Researcher: A cysteine, flanked in its loop by a glutamate and a glycine, stands out at this site on a ferredoxin from Parafrankia. The binder is a nanobody, numbered sequentially along its chain.

Target sequence: MPFVITSACIDVKDGACLGGGCPADCIYEGNRKMYINPDECTECGACAVACPVGAAMIDEMVPDEEQDFIKSEELFFSEVLPGRDEPLGEPGGAAEVGKINADSEFVAAYKK

Starting nanobody: QVQLQESGGGLVQAGESLRLSCAASGGTSNLLLEGWFRQAPGKEREFVASIPIKDGRTYAMDFVKGRFTISRDNSKNTLYLQMNSLKPEDTAVYYCAALETYREGGTYKTTSYWGQGTQVTVSS

The predicted pose of the binder on its target:
């Protein structure tokens, strides 16, 4: 059950989740939100402990009103994002990839 | 409210061992996991290791694998970090942390708690 970054991160992107050190380096920066790759997440919980706004949580515990973020995390990596020719897939490390200048469709349209 | 108190830090020589303890008190029944973070002077706080309260599976960063072992005594609500083969670069304030999750009104809530830290100094 991977961790998911929810609405509280949108337009905040504090970055403490990166500073805490993800063992899998699976937290990627989009335009409005940080994204956890669900296929790379080891479920260590460090990002959830570190986040000052409580945005990261295990997907089983995502509130009903936030459930769309589970699919949004998946689609960020499995669909072709604006400006790219192929899906991100499992890049194997966020540090080498750098900032992704896009968001999932759901996050891009999200009204806070 | 969960309160965390670290102990066991100190000054040691490189190659020696220390065991850190973190006693948890207060309403601990909703804790999901506990962990250790550390912060060296002039650096950001970094994750060291974590353990879920109930399943015993552990996670640790590569820079401590083989040297540090996280464990928990559930009967005492106490988290441990056994640190072997210490190096000068392990010098830091070590923080115990816990993640609480609970259901309120059909919605899960998460809250993190931090101890005050214990100093570990490793001289060469």
């Amino acid at each position: 059950m991977p961790f998911v970054i929810t609405s509280a991160c949108i337009d905040v992107k504090d970055g403490a989740c990166l500073g805490g050190g993800c063992p899998a380096d699976c937290i990627y920066e989009g335009n409005r939100k940080m994204y956890i790759n669900p296929d790379e997440c080891t479920e260590c919980g460090a990002c959830a402990v570190a986040c000052p706004v409580g945005a990261a949580m295990i997907d089983e515990m995502v509130p009903d009103e936030e459930q769309d973020f589970i699919k949004s995390e998946e689609l960020f990596f499995s669909e072709v994002l604006p400006g790219r020719d192929e899906p991100l897939g499992e890049p194997g490390g966020a540090a080498e990839v750098g900032k992704i200048n896009a968001d999932s469709e759901f996050v891009a349209a999200y009204k806070k | 409210q969960v309160q965390l108190q670290e102990s066991g830090g100190g000054l040691v020589q490189a190659g020696e061992s220390l065991r850190l303890s973190c006693a948890a008190s207060g309403g601990t029944s909703n804790l999901l996991l506990e962990g250790w973070f550390r912060q060296a002077p002039g650096k950001e706080r970094e994750f060291v290791a974590s353990i879920p309260i109930k399943d015993g599976r552990t996670y640790a960063m590569d820079f401590v694998k083989g040297r540090f072992t996280i464990s928990r005594d559930n009967s005492k609500n106490t988290l441990y970090l056994q640190m072997n083969s210490l190096k000068p670069e392990d010098t830091a304030v070590y923080y115990c942390a816990a993640l609480e999750t609970y259901r309120e009104g059909g919605t899960y809530k998460t809250t993190s708690y931090w101890g005050q830290g214990t100093q570990v100094t490793v001289s060469s």

Modeller: That is the target's Cys44, just before a short helix bearing Ala46, Ala48 and Val49. The structures and binding effects are believable, but all are computed rather than measured. Each variant is compared with the template, the best design so far.

Researcher: What does isoleucine in place of Thr101 do? This CDR3 threonine rests against the target's Met61.

Modeller: Predicted binding is unchanged, and the template stays. Isoleucine makes the same contact, so the threonine hydroxyl seems dispensable.

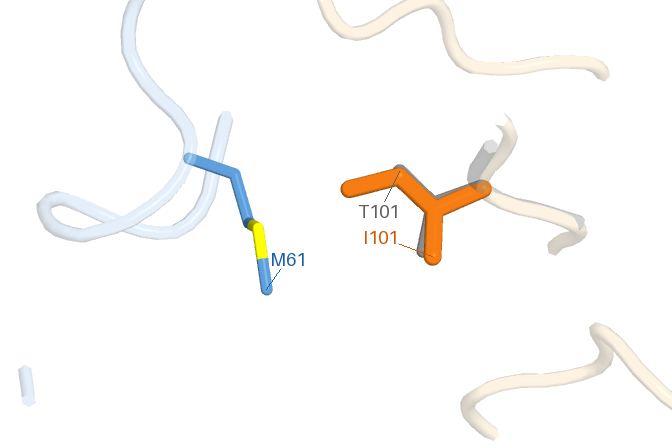
Isoleucine in place of Thr101 beside the target's Met61, with the old side chain gray, the new one orange and target residues blue. Each close-up shows one of several predicted models, with close polar atoms joined by dashes; the discussion ignores those that don't recur across predictions.

Researcher: And isoleucine in place of Ala97, a CDR3 residue that grazes the target's Val49?

Modeller: It underperforms in silico and is dropped. No reliable binding mode emerges, perhaps because a branched side chain needs more room than alanine leaves.

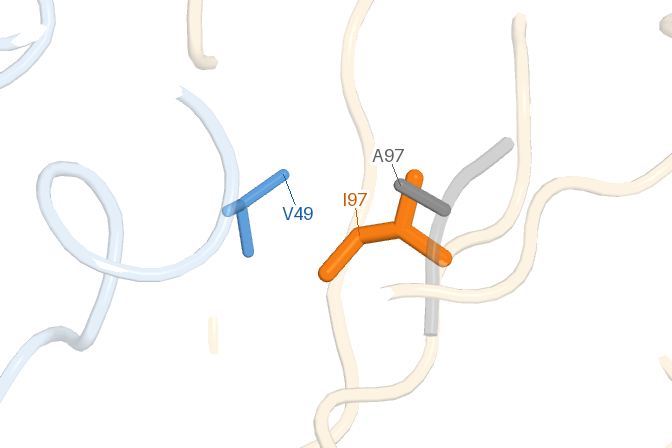
Isoleucine in place of Ala97, with the target's Val49.

Researcher: In CDR2, Ser50 hydrogen-bonds to the backbone of the target's Cys44. What about threonine in its place?

Modeller: Predicted binding is improved, making this the new template. The hydrogen bond persists, and the added methyl may help hold the hydroxyl in position.

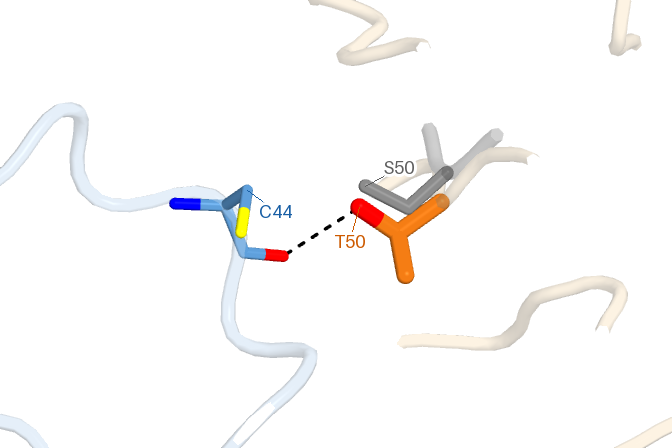
Threonine in place of Ser50, with the target's Cys44.

Researcher: Take glutamate in place of Thr50, threonine in place of Tyr59, isoleucine in place of Thr110 and glycine in place of Ser112. On the target, Thr50 bonds to Cys44, Tyr59 covers Thr42 through Cys44, Thr110 brushes Gly54, Ala56 and Met57, and Ser112 bonds to the Val49 backbone.

Modeller: The modelled interaction gets much weaker, with no dependable placement, so none is kept. Two hydrogen-bonding side chains and an aromatic contact change together, and no single mutation can be blamed.

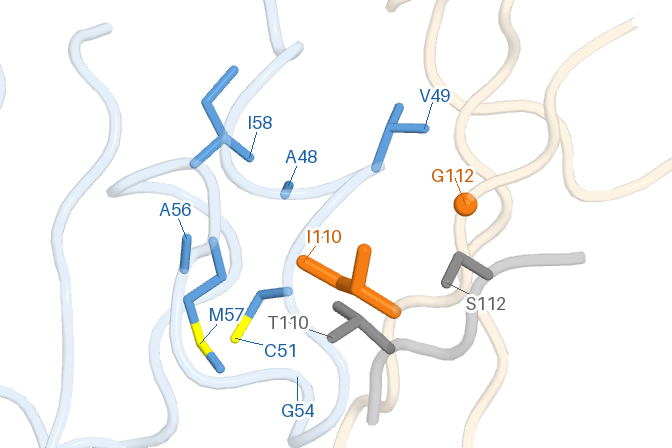
Isoleucine in place of Thr110 and glycine in place of Ser112, with target residues including Val49, Gly54, Ala56 and Met57.

Researcher: How does phenylalanine in place of Leu99 fare? That CDR3 leucine lies against the target's Ala48 and Val49.

Modeller: It is predicted to impair binding severely, so leucine stays. The complex becomes uncertain. Both residues are hydrophobic, but a rigid ring probably fits this helix face poorly.

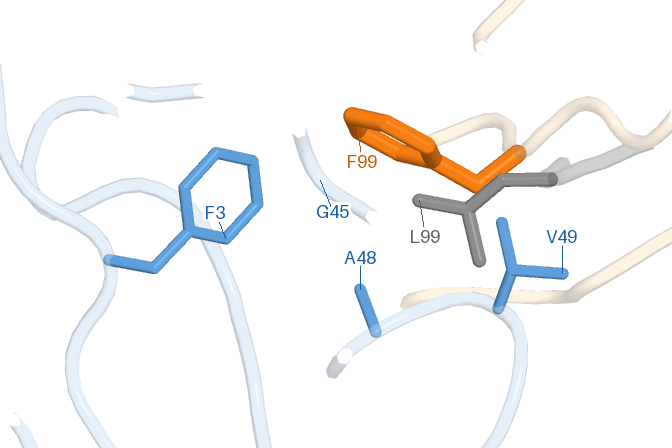
Phenylalanine in place of Leu99, with the target's Phe3, Gly45, Ala48 and Val49.

Researcher: Consider glutamate in place of Thr50, phenylalanine in place of Tyr59, aspartate in place of Leu99 and glutamine in place of Tyr108. The originals meet the target's Cys44 loop, its helix and, for Tyr108, its Met61.

Modeller: This variant underperforms badly in silico, lacks a trustworthy pose and is discarded. A charge against the nonpolar helix could be costly, though the mutations cannot be separated.

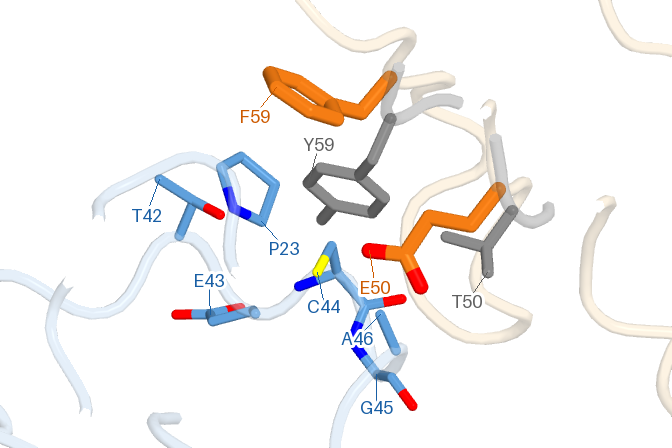
Phenylalanine in place of Tyr59 and glutamate in place of Thr50, laid onto the earlier design's pose near the target's Thr42, Glu43 and Cys44.

Researcher: What about tryptophan in place of Thr50, the hydrogen-bond partner of the target's Cys44?

Modeller: Predicted binding is sharply reduced, and threonine remains. No convincing complex forms, presumably because the double ring is too bulky so near the loop.

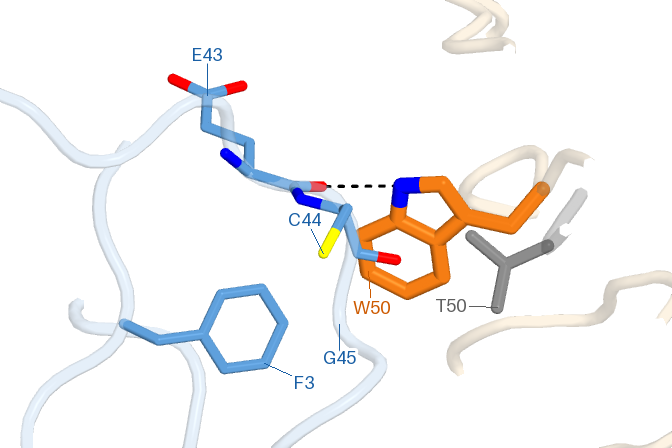
Tryptophan in place of Thr50, with the target's Phe3, Glu43, Cys44 and Gly45.

Researcher: And glutamine in place of Thr110, which only skims the target's Gly54, Ala56 and Met57 from CDR3?

Modeller: It outperforms the template in silico and replaces it. Glutamine hydrogen-bonds to the backbone of the target's Ala56, so its length apparently bridges a gap that threonine cannot.

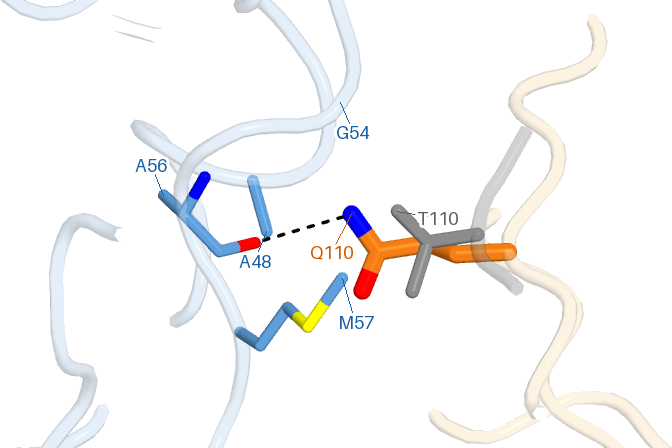
Glutamine in place of Thr110, with the target's Gly54, Ala56 and Met57.

Researcher: Now take glycine in place of Leu32, arginine in place of Leu33, isoleucine in place of Leu99 and aspartate in place of Ser112. In CDR1, Leu32 has no lasting contact and Leu33 touches the target's Gly45. The other two meet its Val49.

Modeller: Together they are predicted to impair binding greatly, and the template stands. The binding mode is unresolved. New charges near a nonpolar surface may be responsible, but no mutation is isolated.

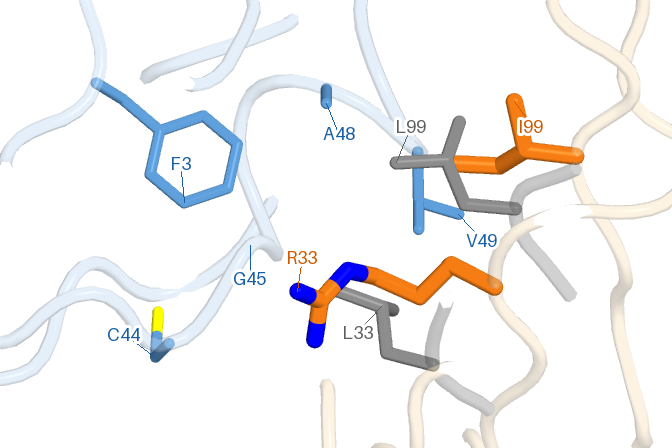
Arginine in place of Leu33 and isoleucine in place of Leu99, with the target's Gly45, Ala48 and Val49.

Researcher: Pro52 in CDR2 has no consistent target contact. What happens with tyrosine in its place?

Modeller: The modelled interaction gets stronger, and tyrosine joins the template. It hydrogen-bonds to the backbone of the target's Glu43, plausibly adding an anchor on that loop. The binder's Arg57 also regains the salt bridge to Glu43 seen in the starting design, while the binder's Met61 loses touch with the target's Cys22.

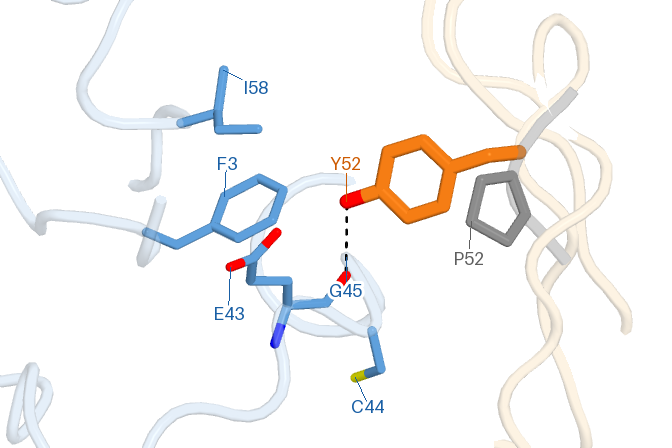
Tyrosine in place of Pro52, with the target's Phe3, Glu43, Cys44 and Gly45.

Researcher: What of aspartate in place of Gly105, a CDR3 residue without a regular partner on the target?

Modeller: Predicted binding is about the same, so the template is retained. Aspartate makes no steady contact either, which probably explains the indifference.

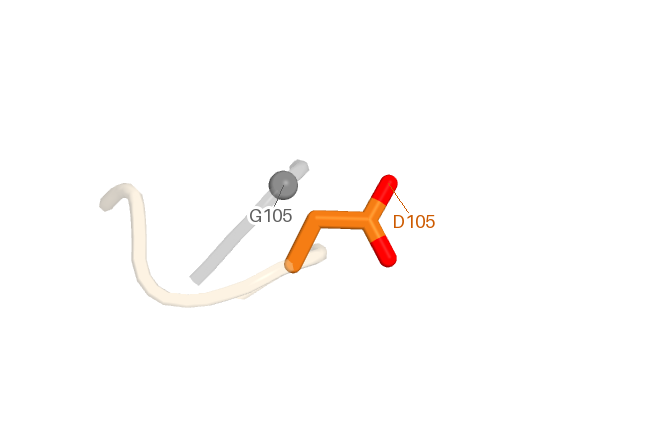
Aspartate in place of Gly105, with no target residue near enough to draw.

Researcher: And glutamine in place of Arg57, the CDR2 residue paired with the target's Glu43?

Modeller: It performs on a par in silico and is not adopted. The salt bridge disappears, as does a hydrogen bond from the binder's Ser112 to the target's Ala48 backbone. The charge pair seems to add little, as is common when water competes for both partners.

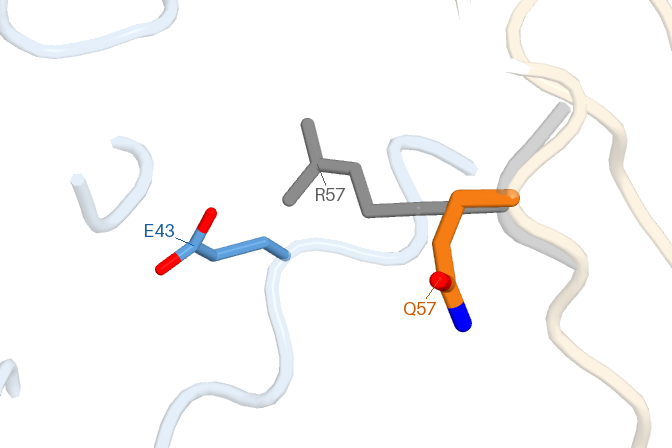
Glutamine in place of Arg57, with the target's Glu43.

Researcher: How about methionine in place of Thr50, with its bond to the target's Cys44 backbone?

Modeller: The modelled interaction holds level, and threonine stays. Methionine gives up the bond but reaches the target's Ala46 and Val49. Nonpolar contact may compensate, with the flexible chain fitting where tryptophan apparently cannot.

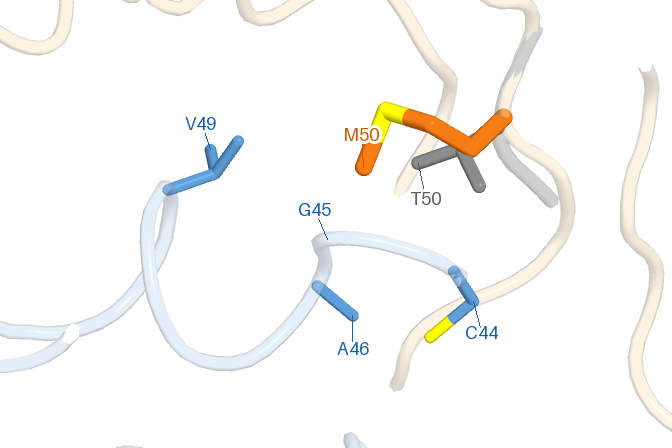
Methionine in place of Thr50, with the target's Cys44, Ala46 and Val49.

Researcher: What does asparagine in place of Leu99 do where leucine meets the target's Ala48 and Val49?

Modeller: Predicted binding is reduced, so it is set aside. Asparagine hardly reaches either residue. The binder's Leu33 picks up Val49, and its Gln110 gains a bond to the target's Gly54 backbone while leaving Met57. Taken with phenylalanine, this suggests that both leucine's shape and its hydrophobicity matter.

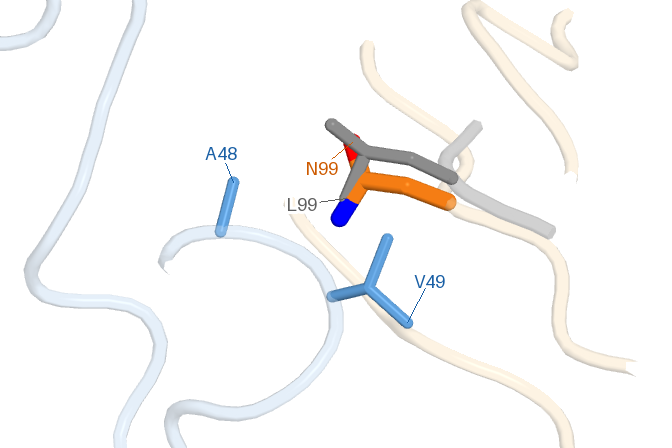
Asparagine in place of Leu99, with the target's Ala48 and Val49.

Researcher: Suppose we have aspartate in place of Thr50, isoleucine in place of Thr101, tyrosine in place of Arg103 and aspartate in place of Gly105. Thr50 bonds to the target's Cys44, Thr101 touches its Met61, and the other two have no stable contact.

Modeller: The combination is predicted to improve binding, and all four enter the template. Asp50 rests against Cys44 without the hydrogen bond, Ile101 keeps the contact with the target's Met61, and Tyr103 and Asp105 remain unengaged. The binder's Phe37 and Met61 gain the target's Ala50 and Cys22, respectively. The mutations at 101 and 105 were each neutral on earlier templates, but the contacts do not reveal which change helps here.

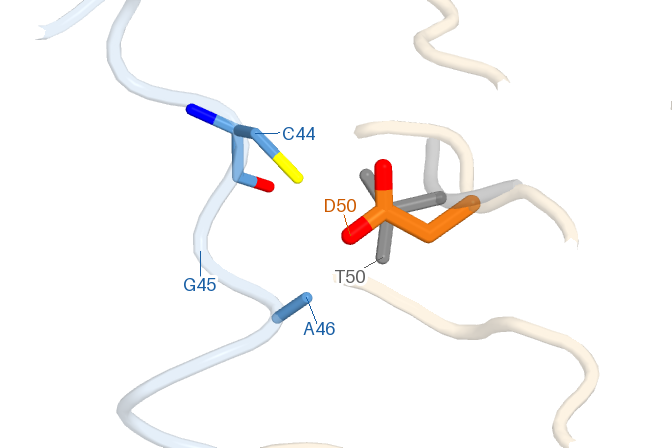
Aspartate in place of Thr50, with the target's Cys44, Gly45 and Ala46.

Researcher: Tyr52 lies against the target's Glu43 and bonds to its backbone. What about arginine in its place?

Modeller: Arginine underperforms in silico, so tyrosine stays. The backbone bond survives, but the packing against Glu43 goes. The binder's Phe47 loses the target's Cys44, although its Leu33 and Met61 gain the target's Gly45 and Gly21. The hydrogen bond alone appears insufficient.

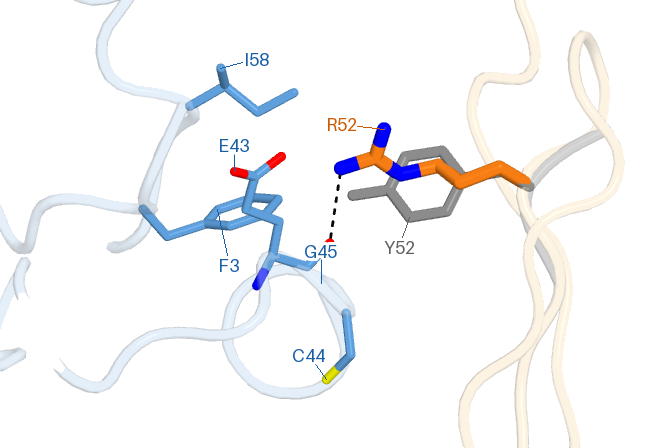
Arginine in place of Tyr52, with the target's Phe3, Glu43, Cys44 and Gly45.

Researcher: And histidine in place of Tyr59? This CDR2 tyrosine bonds to the target's Thr42 backbone and covers Thr42 through Cys44.

Modeller: Predicted binding is essentially unchanged, and the template stands. Histidine keeps the bond and the Thr42 and Cys44 contacts, losing only Glu43. A smaller polar ring seems able to do the same job.

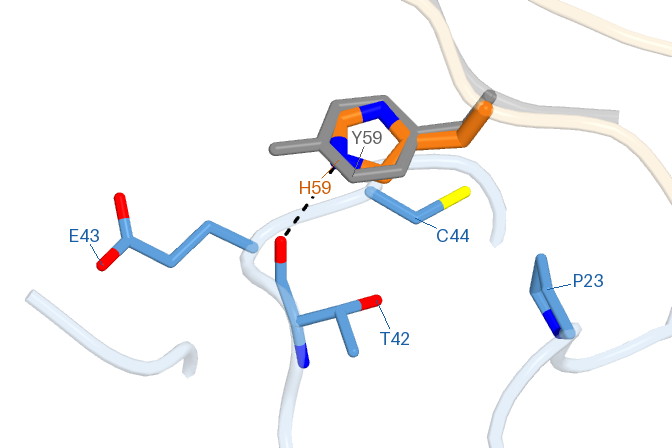
Histidine in place of Tyr59, with the target's Thr42, Glu43 and Cys44.

Researcher: What about phenylalanine in place of Tyr52, whose contacts are with the target's Glu43?

Modeller: The modelled interaction gets weaker, and tyrosine is kept. Without the hydroxyl, the backbone bond is lost and the ring contacts the target's Cys44 instead. The binder's Phe47 loses Cys44, and its Arg57 loses the salt bridge. Together with arginine, this implies that the position benefits from both a ring and a hydrogen-bonding tip.

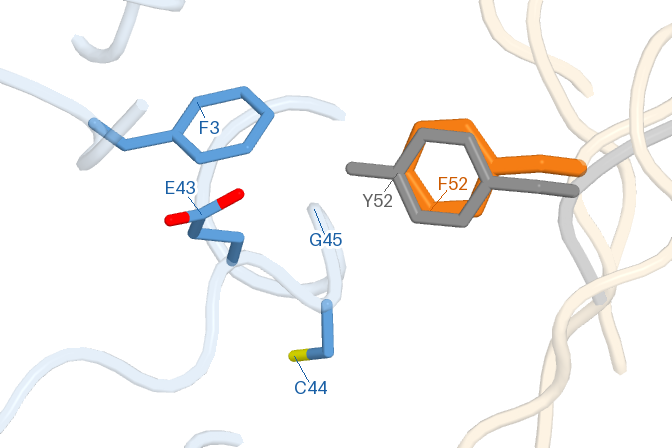
Phenylalanine in place of Tyr52, with the target's Phe3, Glu43, Cys44 and Gly45.

Researcher: Which design comes out best overall?

Modeller: The one carrying Asp50, Tyr52, Ile101, Tyr103, Asp105 and Gln110. It far outperforms the starting nanobody in silico, and its interface is predicted with confidence.

Final nanobody: QVQLQESGGGLVQAGESLRLSCAASGGTSNLLLEGWFRQAPGKEREFVADIYIKDGRTYAMDFVKGRFTISRDNSKNTLYLQMNSLKPEDTAVYYCAALEIYYEDGTYKQTSYWGQGTQVTVSS

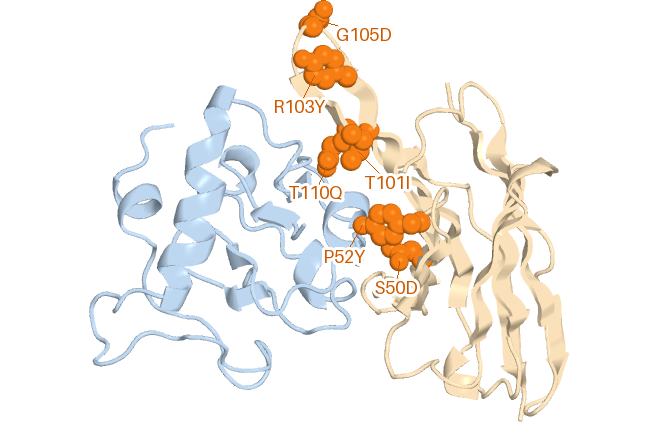
The whole final complex, with the target pale blue, the binder pale orange and side chains that differ from the start as orange spheres.

Researcher: So what does this target want from a binder?

Modeller: The predictions favor nonpolar cover for its helix and hydrogen bonds to its exposed backbone. The binder's Leu99 and framework Phe37 and Trp114 surround the target's Val49, while framework Phe47 bonds to the Gly20 backbone and lies against Pro23. The binder's Ile101 and Tyr108 meet the target's Met61.

For backbone bonds, the predictions favor tyrosine at binder position 52 for the target's Glu43, tyrosine or histidine at 59 for Thr42, and glutamine at 110 for Ala56, with Ser112 supplying another to Val49. Position 50 accepts small polar residues or flexible methionine, and the Arg57 salt bridge looks optional.

They disfavor tryptophan at binder position 50, isoleucine at 97, phenylalanine or asparagine at 99, and replacements at 52 that give up either the ring or the hydrogen bond.